# Designing a nanobody against a DUF2384 domain-containing protein

The target is a DUF2384 domain-containing protein from Shewanella sp. SG41-4.

Target sequence: MTTKDEFDALLINHDDVKKEVLALFNGRCDVALEWLKETRPQLMGVSPSSIIDTDKQRVLDLIFQIKTGDIS

Starting nanobody, numbered sequentially along the chain: QVQLVESGGGLVQPGGSLRLSCVASGFTFDYYVENWFRQAPGKEREFVAGVIDANDETYYADSVKGRFTVSRDDAKNTVYLQMNSLKPEDTGVYYCKRQGILRDIYLWGQGTQVTVSS

Structure prediction before any mutation:
């Protein structure tokens, strides 16, 4: 499975998140996939990928907080 | 050492303009957001504007939309804040912050004073 295939599979039902993470990384799905798989302190130590199917709004909220500098 | 240094602040009359600069020295992040914040005396620091390095997409607080413009000059490793139609409520210390997106790392500048007063 290529990185593109893994990225697409992870986000198959999440076009809104897909659009947002690609915008953060200039269309680079390899970098976006790395971001999605890394645990985040702002998510209480889980990765965006681990909650994308159960709590997508937290992932979208994190992206907005990054854009506006509302993270600590 | 790695630093962000703001400059361009000063005293200006209402309706005037200023351009702030935020110069980063000693490094570049891969994929970051650069934001401007401001803090007036006795108030909490507030978001003003920001830019995403990857695509130059910009974001503004409602209070400054249409009056402030953020831009980047990659060759100089500098982010600017052009402030037009300044109002007394724009008075405060303006800070730039650079936040890594892929890695959770960040830098703050020291701040530059902007005073809008008759």
């Amino acid at each position: 499975m290529t990185t593109k295939d893994e990225f697409d599979a992870l986000l198959i039902n999440h076009d809104d998140v897909k659009k947002e993470v690609l915008a953060l990384f200039n269309g680079r799905c390899d970098v976006a996939l790395e971001w999605l798989k890394e645990t985040r302190p702002q998510l209480m130590g889980v990765s965006p990928s681990s909650i994308i199917d159960t709590d997508k709004q937290r992932v979208l909220d994190l992206i907005f907080q990054i854009k506006t500098g509302d993270i600590s | 050492q790695v630093q962000l240094v703001e400059s361009g602040g000063g005293l200006v009359q209402p309706g005037g303009s200023l351009r702030l600069s935020c110069v980063a020295s000693g490094f570049t992040f891969d994929y970051y957001v650069e934001n401007w914040f401001r803090q007036a005396p006795g108030k909490e620091r507030e978001f003003v504007a920001g830019v995403i390095d990857a695509n130059d997409e910009t974001y503004y607080a409602d209070s400054v939309k249409g009056r402030f413009t953020v831009s980047r000059d990659d060759a100089k490793n500098t982010v600017y804040l052009q402030m037009n139609s300044l109002k007394p409520e724009d008075t405060g210390v303006y800070y730039c912050k650079r936040q890594g997106i892929l890695r959770d790392i960040y830098l703050w500048g020291q701040g530059t004073q902007v005073t809008v007063s008759s």

All structures here are computed, and the effect of each substitution is inferred from a modelled interface rather than measured.

## The CDR3 loop

Trial 1 makes L102->K in the starting nanobody, which serves as the template, the best design so far. Predicted affinity decreases. The leucine packs against target V31, E34 and W35, and its backbone hydrogen-bonds to target R40. Lysine forms a salt bridge with E34 and touches target F25 and V31, but gives up W35 and the backbone bond. An ion pair seems poor compensation for removing leucine from these largely nonpolar surroundings.

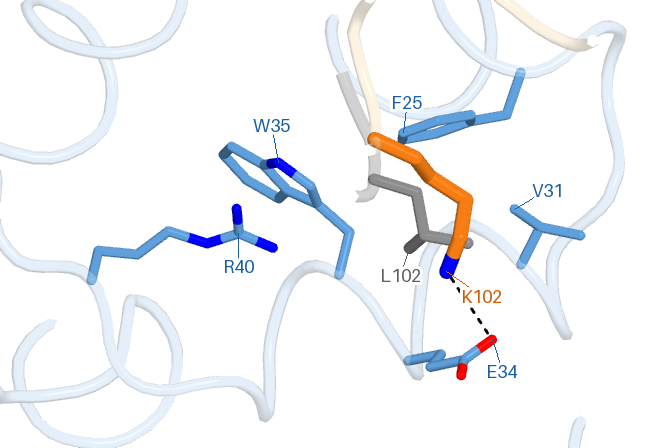
L102->K beside target F25, V31, E34, W35 and R40, with the old side chain in gray, the new one in orange and target residues in blue. Only one of the repeated predictions is pictured each time, with dashes for its possible hydrogen bonds; some don't hold up in repeat predictions, and the text doesn't count them.

With D104->L, in trial 2, the nanobody is predicted to bind worse. The aspartate hydrogen-bonds to target Q42, whereas leucine packs against target I66 and I71. Elsewhere, binder Y31 loses its hydrogen bond to target R28, and binder F37 and A54 lose some packing. The new hydrophobic contact apparently does not repay these losses.

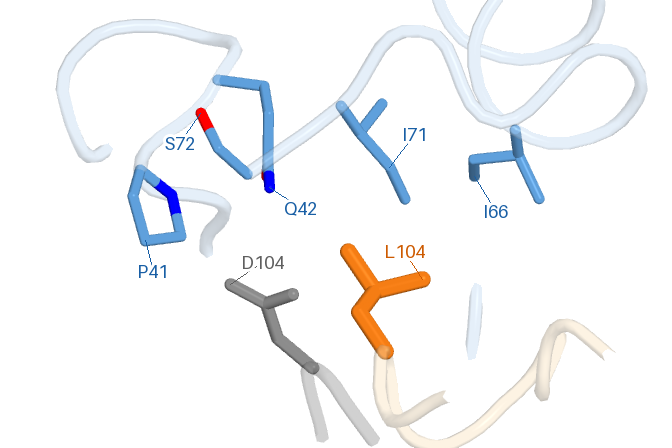
D104->L with target P41, Q42, I66, I71 and S72.

Trial 3 tests K97->Y, and predicted affinity decreases. The lysine only grazes target G69 and I71. Tyrosine rests against G69, while binder Q99 trades its contact with I71 for one with target I66. These small shifts do not clearly explain the result, although a rigid ring may fit this spot less easily than a flexible amine.

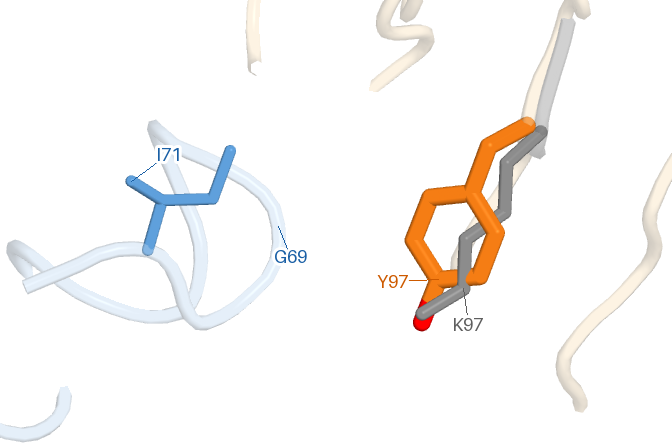
K97->Y with target G69 and I71.

Trial 4 introduces Q99->F, and the design is predicted to bind much more tightly. Glutamine packs only against target I71, while phenylalanine spans both I66 and I71. Nearby, binder I101 gains contact with target W35, and binder L102 with target F25. Covering the isoleucines with a nonpolar ring in place of a polar amide probably drives the gain, which comes despite lost hydrogen bonds to target R28 and R40. This design becomes the template.

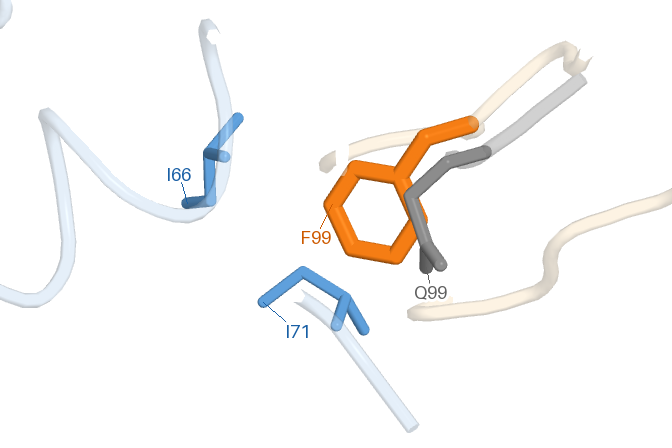
Q99->F with target I66 and I71.

## CDR2, CDR3 and the patch around target I66

In trial 5, A54->D makes predicted affinity decrease sharply. Alanine sits against target F25 and N26. Aspartate keeps N26 and adds a backbone hydrogen bond to it, but no longer packs on F25. Even with further hydrogen bonds appearing elsewhere, a larger, charged side chain seems badly suited to a place that a methyl group fills.

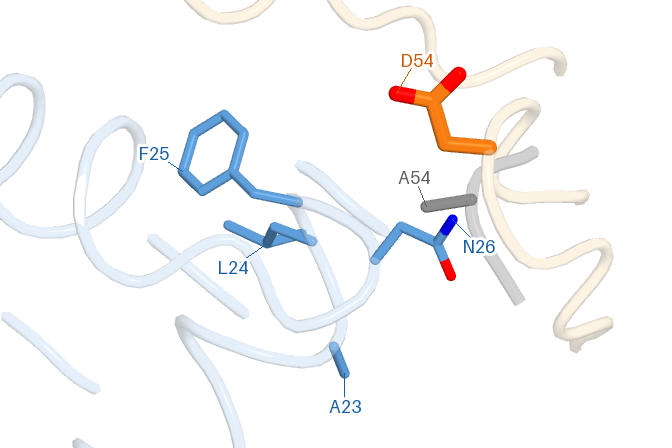
A54->D with target A23, L24, F25 and N26.

R103->S, the substitution in trial 6, is predicted to bind better. Neither arginine nor serine makes a lasting contact with the target, so the effect is presumably indirect. The backbone of binder I101 gains a hydrogen bond to target W35, and binder D104 exchanges its bond to target Q42 for packing on P41. The smaller residue may let CDR3 settle differently. S103 joins F99 in the template.

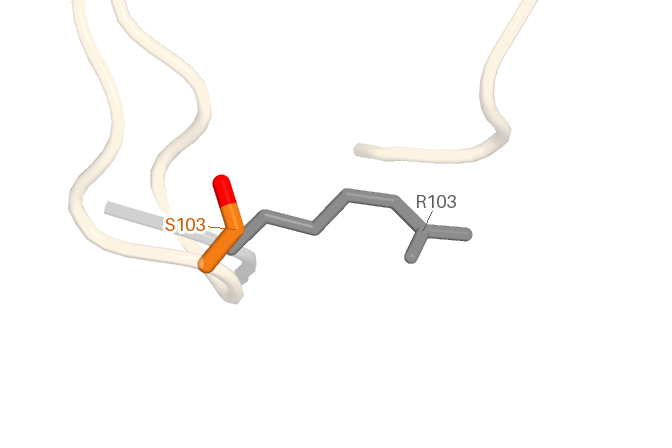
R103->S, with no target residue close enough to be drawn.

Trial 7 combines V33->W + F99->L, and the design is predicted to bind far worse. In the template, V33 packs against target I66 and K67, and F99 against target I66 and I71. The variant has no reliably modelled position on the target, so its contacts cannot be read. Tryptophan might crowd the interface or leucine might underfill it, and this trial alone cannot distinguish the two.

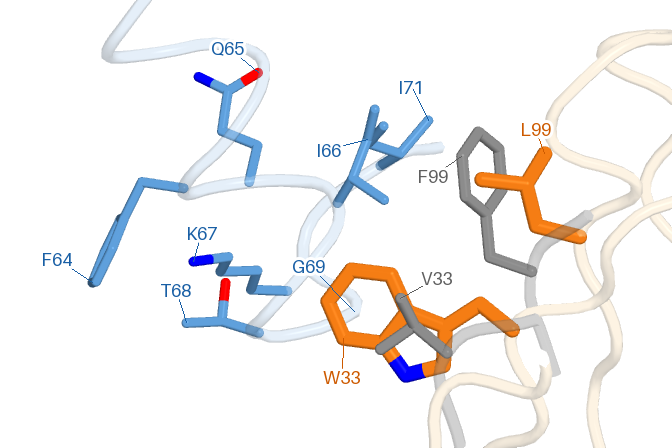
V33->W + F99->L with target F64, Q65, I66, K67, T68, G69 and I71.

Trial 8 makes A54->M, and predicted affinity decreases steeply. Methionine retains alanine's contacts with target F25 and N26 and adds a backbone hydrogen bond to N26, but binder I101 loses its bond to target W35. Since a charged and a nonpolar replacement both fare badly, size is the likelier problem. A longer side chain here may nudge the nanobody out of its preferred fit.

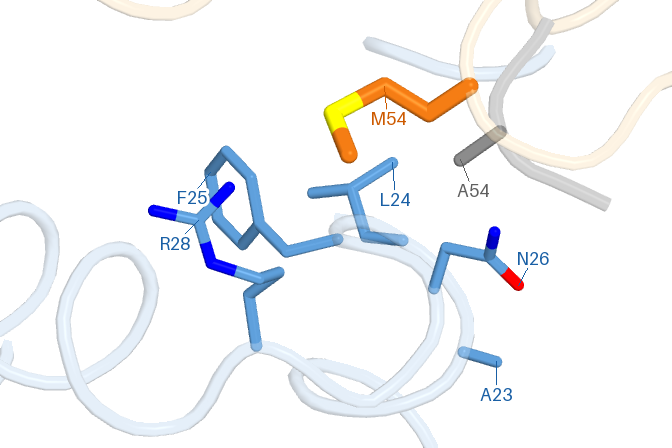
A54->M with target A23, L24, F25, N26 and R28.

When trial 9 applies F99->L alone, predicted affinity is essentially unchanged. Leucine reaches target I66 and I71 as phenylalanine does, although the bond from binder I101 to target W35 and the packing of binder D104 on target P41 disappear. An aromatic ring therefore seems optional at position 99. The result also points to V33->W as the main cause of the loss in trial 7. The template keeps F99.

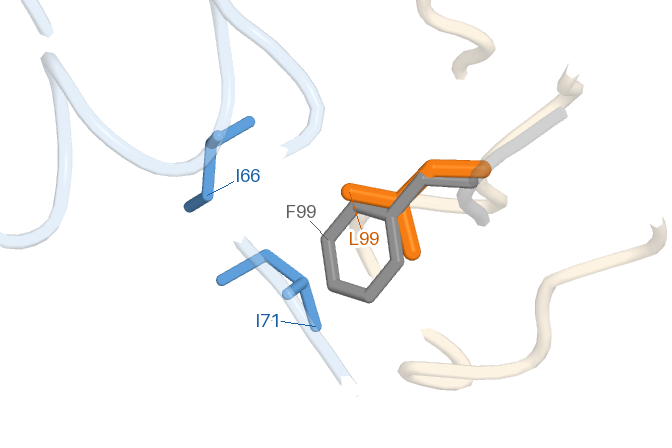
F99->L with target I66 and I71.

In trial 10, N55->I is predicted to bind about as well as the template. Asparagine just brushes target A23, and isoleucine packs against it. Binder Y59 also moves its hydrogen bond from the side chain of target K67 to the backbone. A small added contact at what appears to be the edge of the interface brings no evident benefit, and N55 stays.

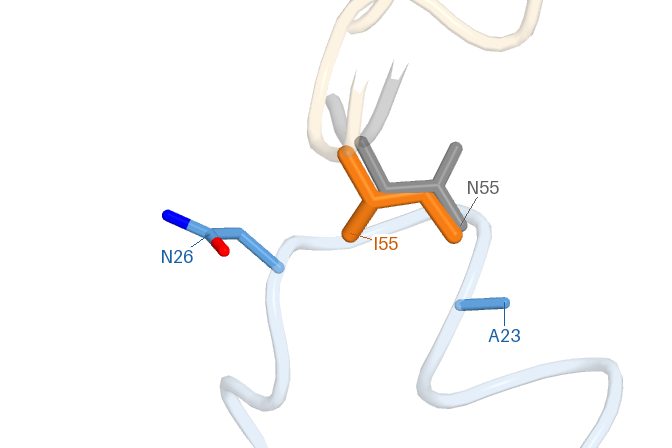
N55->I with target A23 and N26.

## CDR1 and positions 97 and 99

With Y31->N, trial 11 gives a design predicted to bind more weakly. Tyrosine lies against target F25 and V31, while the shorter asparagine reaches only F25. New hydrogen bonds from binder A54 and N55 to target N26 and A23 do not rescue it. The broad ring probably matters because it covers more of this nonpolar surface.

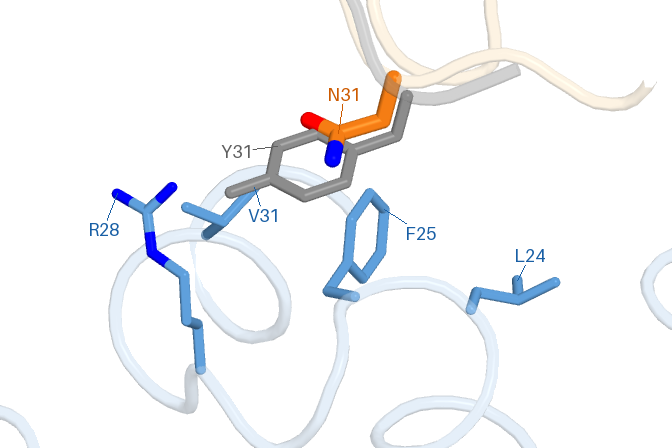
Y31->N with target L24, F25, R28 and V31.

Trial 12 pairs Y31->I + K97->I, and predicted affinity decreases greatly. The pair removes both the ring on target F25 and V31 and a lysine that, in the current template, hydrogen-bonds to the backbone of target G69 and I71. Isoleucine's side chain cannot make such bonds. The modelled complex is too uncertain to show new contacts, and the loss cannot be assigned to either substitution.

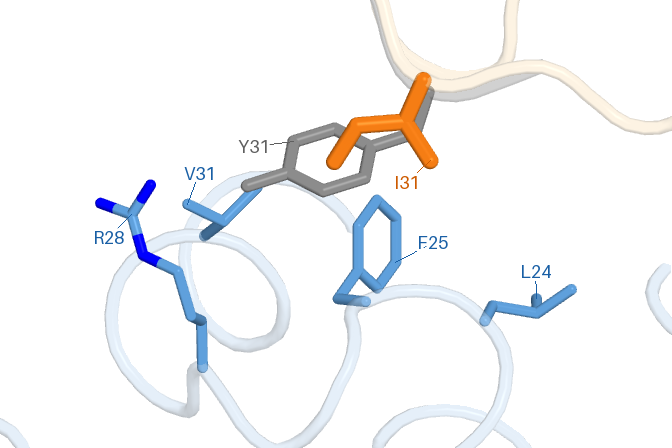
Y31->I with target L24, F25, R28 and V31.

F99->I, in trial 13, is predicted to bind much more weakly. Isoleucine touches target I66 and G69 but misses I71, and binder V33 loses its contact with I66. The comparison with leucine is instructive, because the two have the same composition. Isoleucine branches next to the backbone, which may prevent it from spanning I66 and I71. Shape seems to count here as well as hydrophobicity.

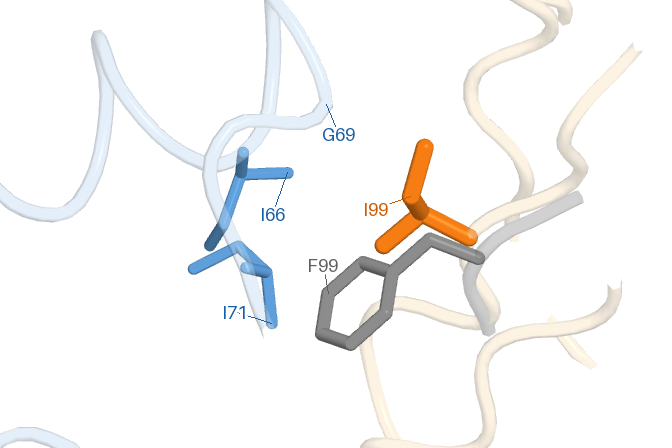
F99->I with target I66, G69 and I71.

Trial 14 makes V33->Y, and the nanobody is predicted to bind far worse. Valine fits against target I66 and K67, whereas with tyrosine no dependable arrangement of the complex emerges. Together with the tryptophan result, this suggests that position 33 has too little room for an aromatic side chain.

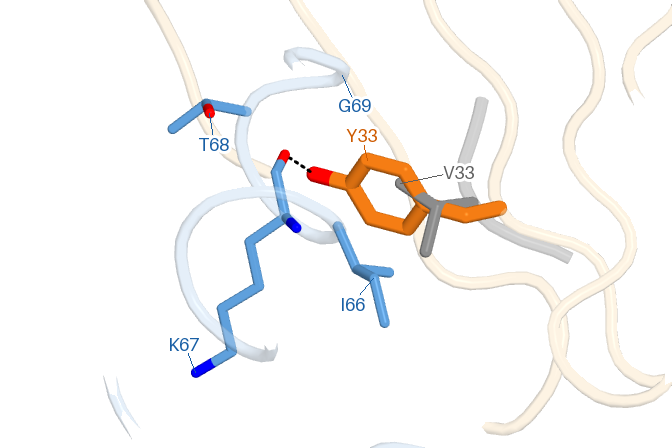
V33->Y with target I66, K67, T68 and G69.

For F99->G, in trial 15, predicted affinity decreases sharply. Glycine has no side chain to cover target I66 and I71, and it makes no consistent contact. Binder I101 also stops packing on target W35, and binder D104 on target P41. The side chain at 99 thus appears to support the neighboring loop as well as making contacts of its own.

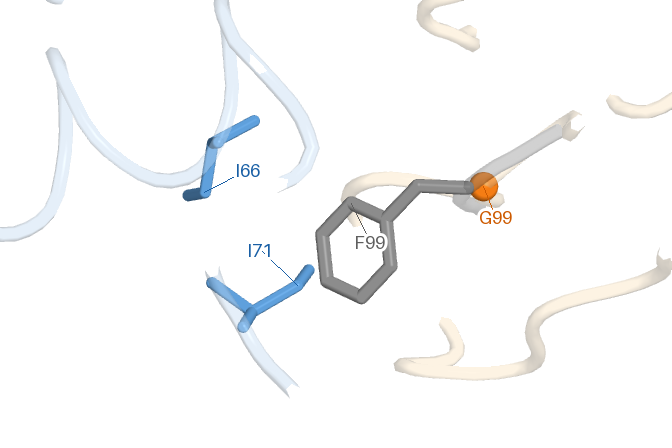
F99->G with target I66 and I71.

## CDR2 and its surroundings

Trial 16 joins N55->S + F99->Q, and the design is predicted to bind much worse. Serine packs on target A23 and hydrogen-bonds to its backbone, where asparagine hardly touches. Glutamine leaves target I66 and I71 and only skims G69, while binder V33, N35 and F37 lose contacts with I66 or G69. Given trial 4, the return to glutamine is the likelier cause, though two things change at once.

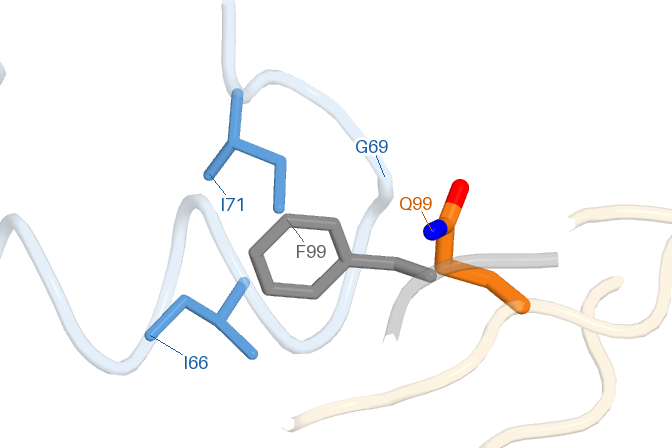
F99->Q with target I66, G69 and I71.

Trial 17 tests N55->S by itself, and predicted affinity stays about the same. Serine again packs on target A23 and bonds to its backbone. Binder E57 gains a salt bridge with target K67 but approaches the like-charged target E20, and binder I101 and L102 lose contacts with target W35. These changes may roughly cancel. The template is retained, and the loss in trial 16 can be attributed mainly to F99->Q.

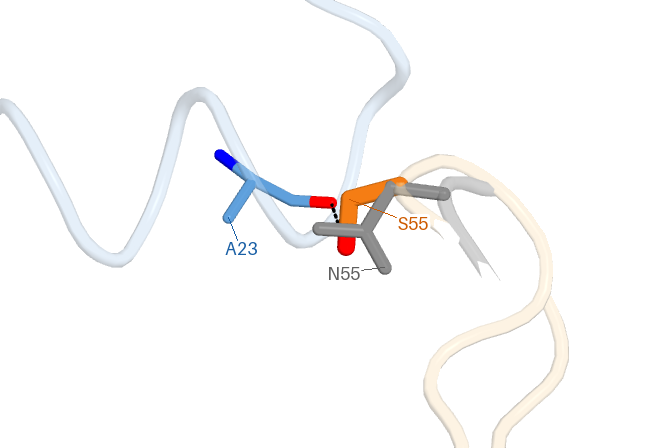
N55->S with target A23.

In trial 18, I52->V + D53->S is predicted to bind more tightly. Isoleucine touches target L24 and K67, while the shorter valine keeps only L24. Neither residue at 53 makes steady contact. Binder E57 forms a salt bridge with K67, perhaps helped by the freed space, but that bridge also appears in trials with no gain. The contacts therefore do not fully explain the improvement, and neither substitution can be credited alone. Both are carried forward.

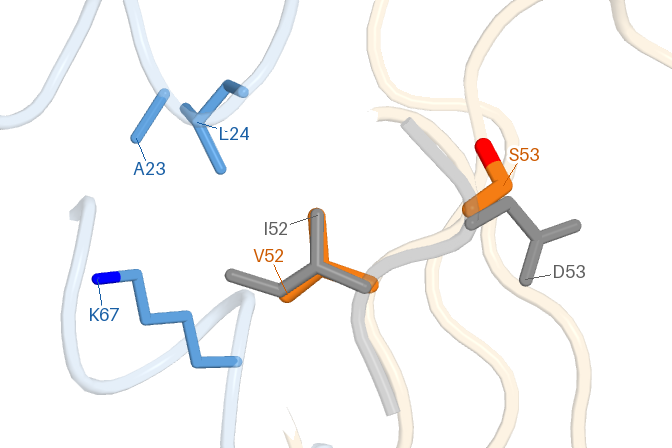
I52->V + D53->S with target A23, L24 and K67.

## What the target wants from a binder

The best design is that of trial 18, carrying I52->V + D53->S + Q99->F + R103->S. Its interface is modelled with confidence, and it is predicted to bind far better than the starting nanobody.

Final sequence: QVQLVESGGGLVQPGGSLRLSCVASGFTFDYYVENWFRQAPGKEREFVAGVVSANDETYYADSVKGRFTVSRDDAKNTVYLQMNSLKPEDTGVYYCKRFGILSDIYLWGQGTQVTVSS

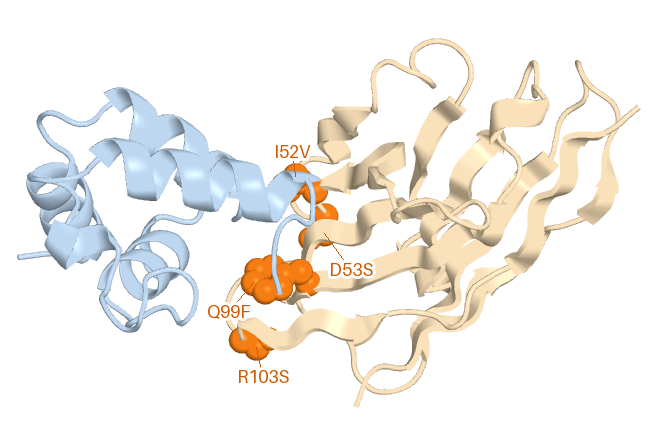
The final complex, with the target in pale blue, the binder in pale orange and side chains that differ from the start as orange spheres.

The predictions favor well-fitted nonpolar side chains over two neighboring target patches. On target I66 and I71, binder position 99 needs phenylalanine or leucine, while isoleucine, glutamine and glycine fall far short. Target L24, F25, V31 and W35 are covered collectively by binder Y31, I101 and L102. Here the tyrosine is favored over asparagine at 31, and leucine over lysine at 102.

Polar contacts border this packing. Binder N35 and K97 hydrogen-bond to the target backbone between K67 and I71, binder E57 and Y59 engage target K67, and binder D104 pairs with target R40. Of these positions, only 97 and 104 are varied, and the predictions favor keeping their lysine and aspartate.

Small side chains are favored elsewhere: valine at 33, alanine at 54, serine at 103, and valine with serine at 52 and 53 as a pair. Position 55 accepts asparagine, isoleucine or serine. The predictions argue against aromatic residues at 33, extra bulk at 54, and giving up nonpolar packing for the sake of an added hydrogen bond or salt bridge.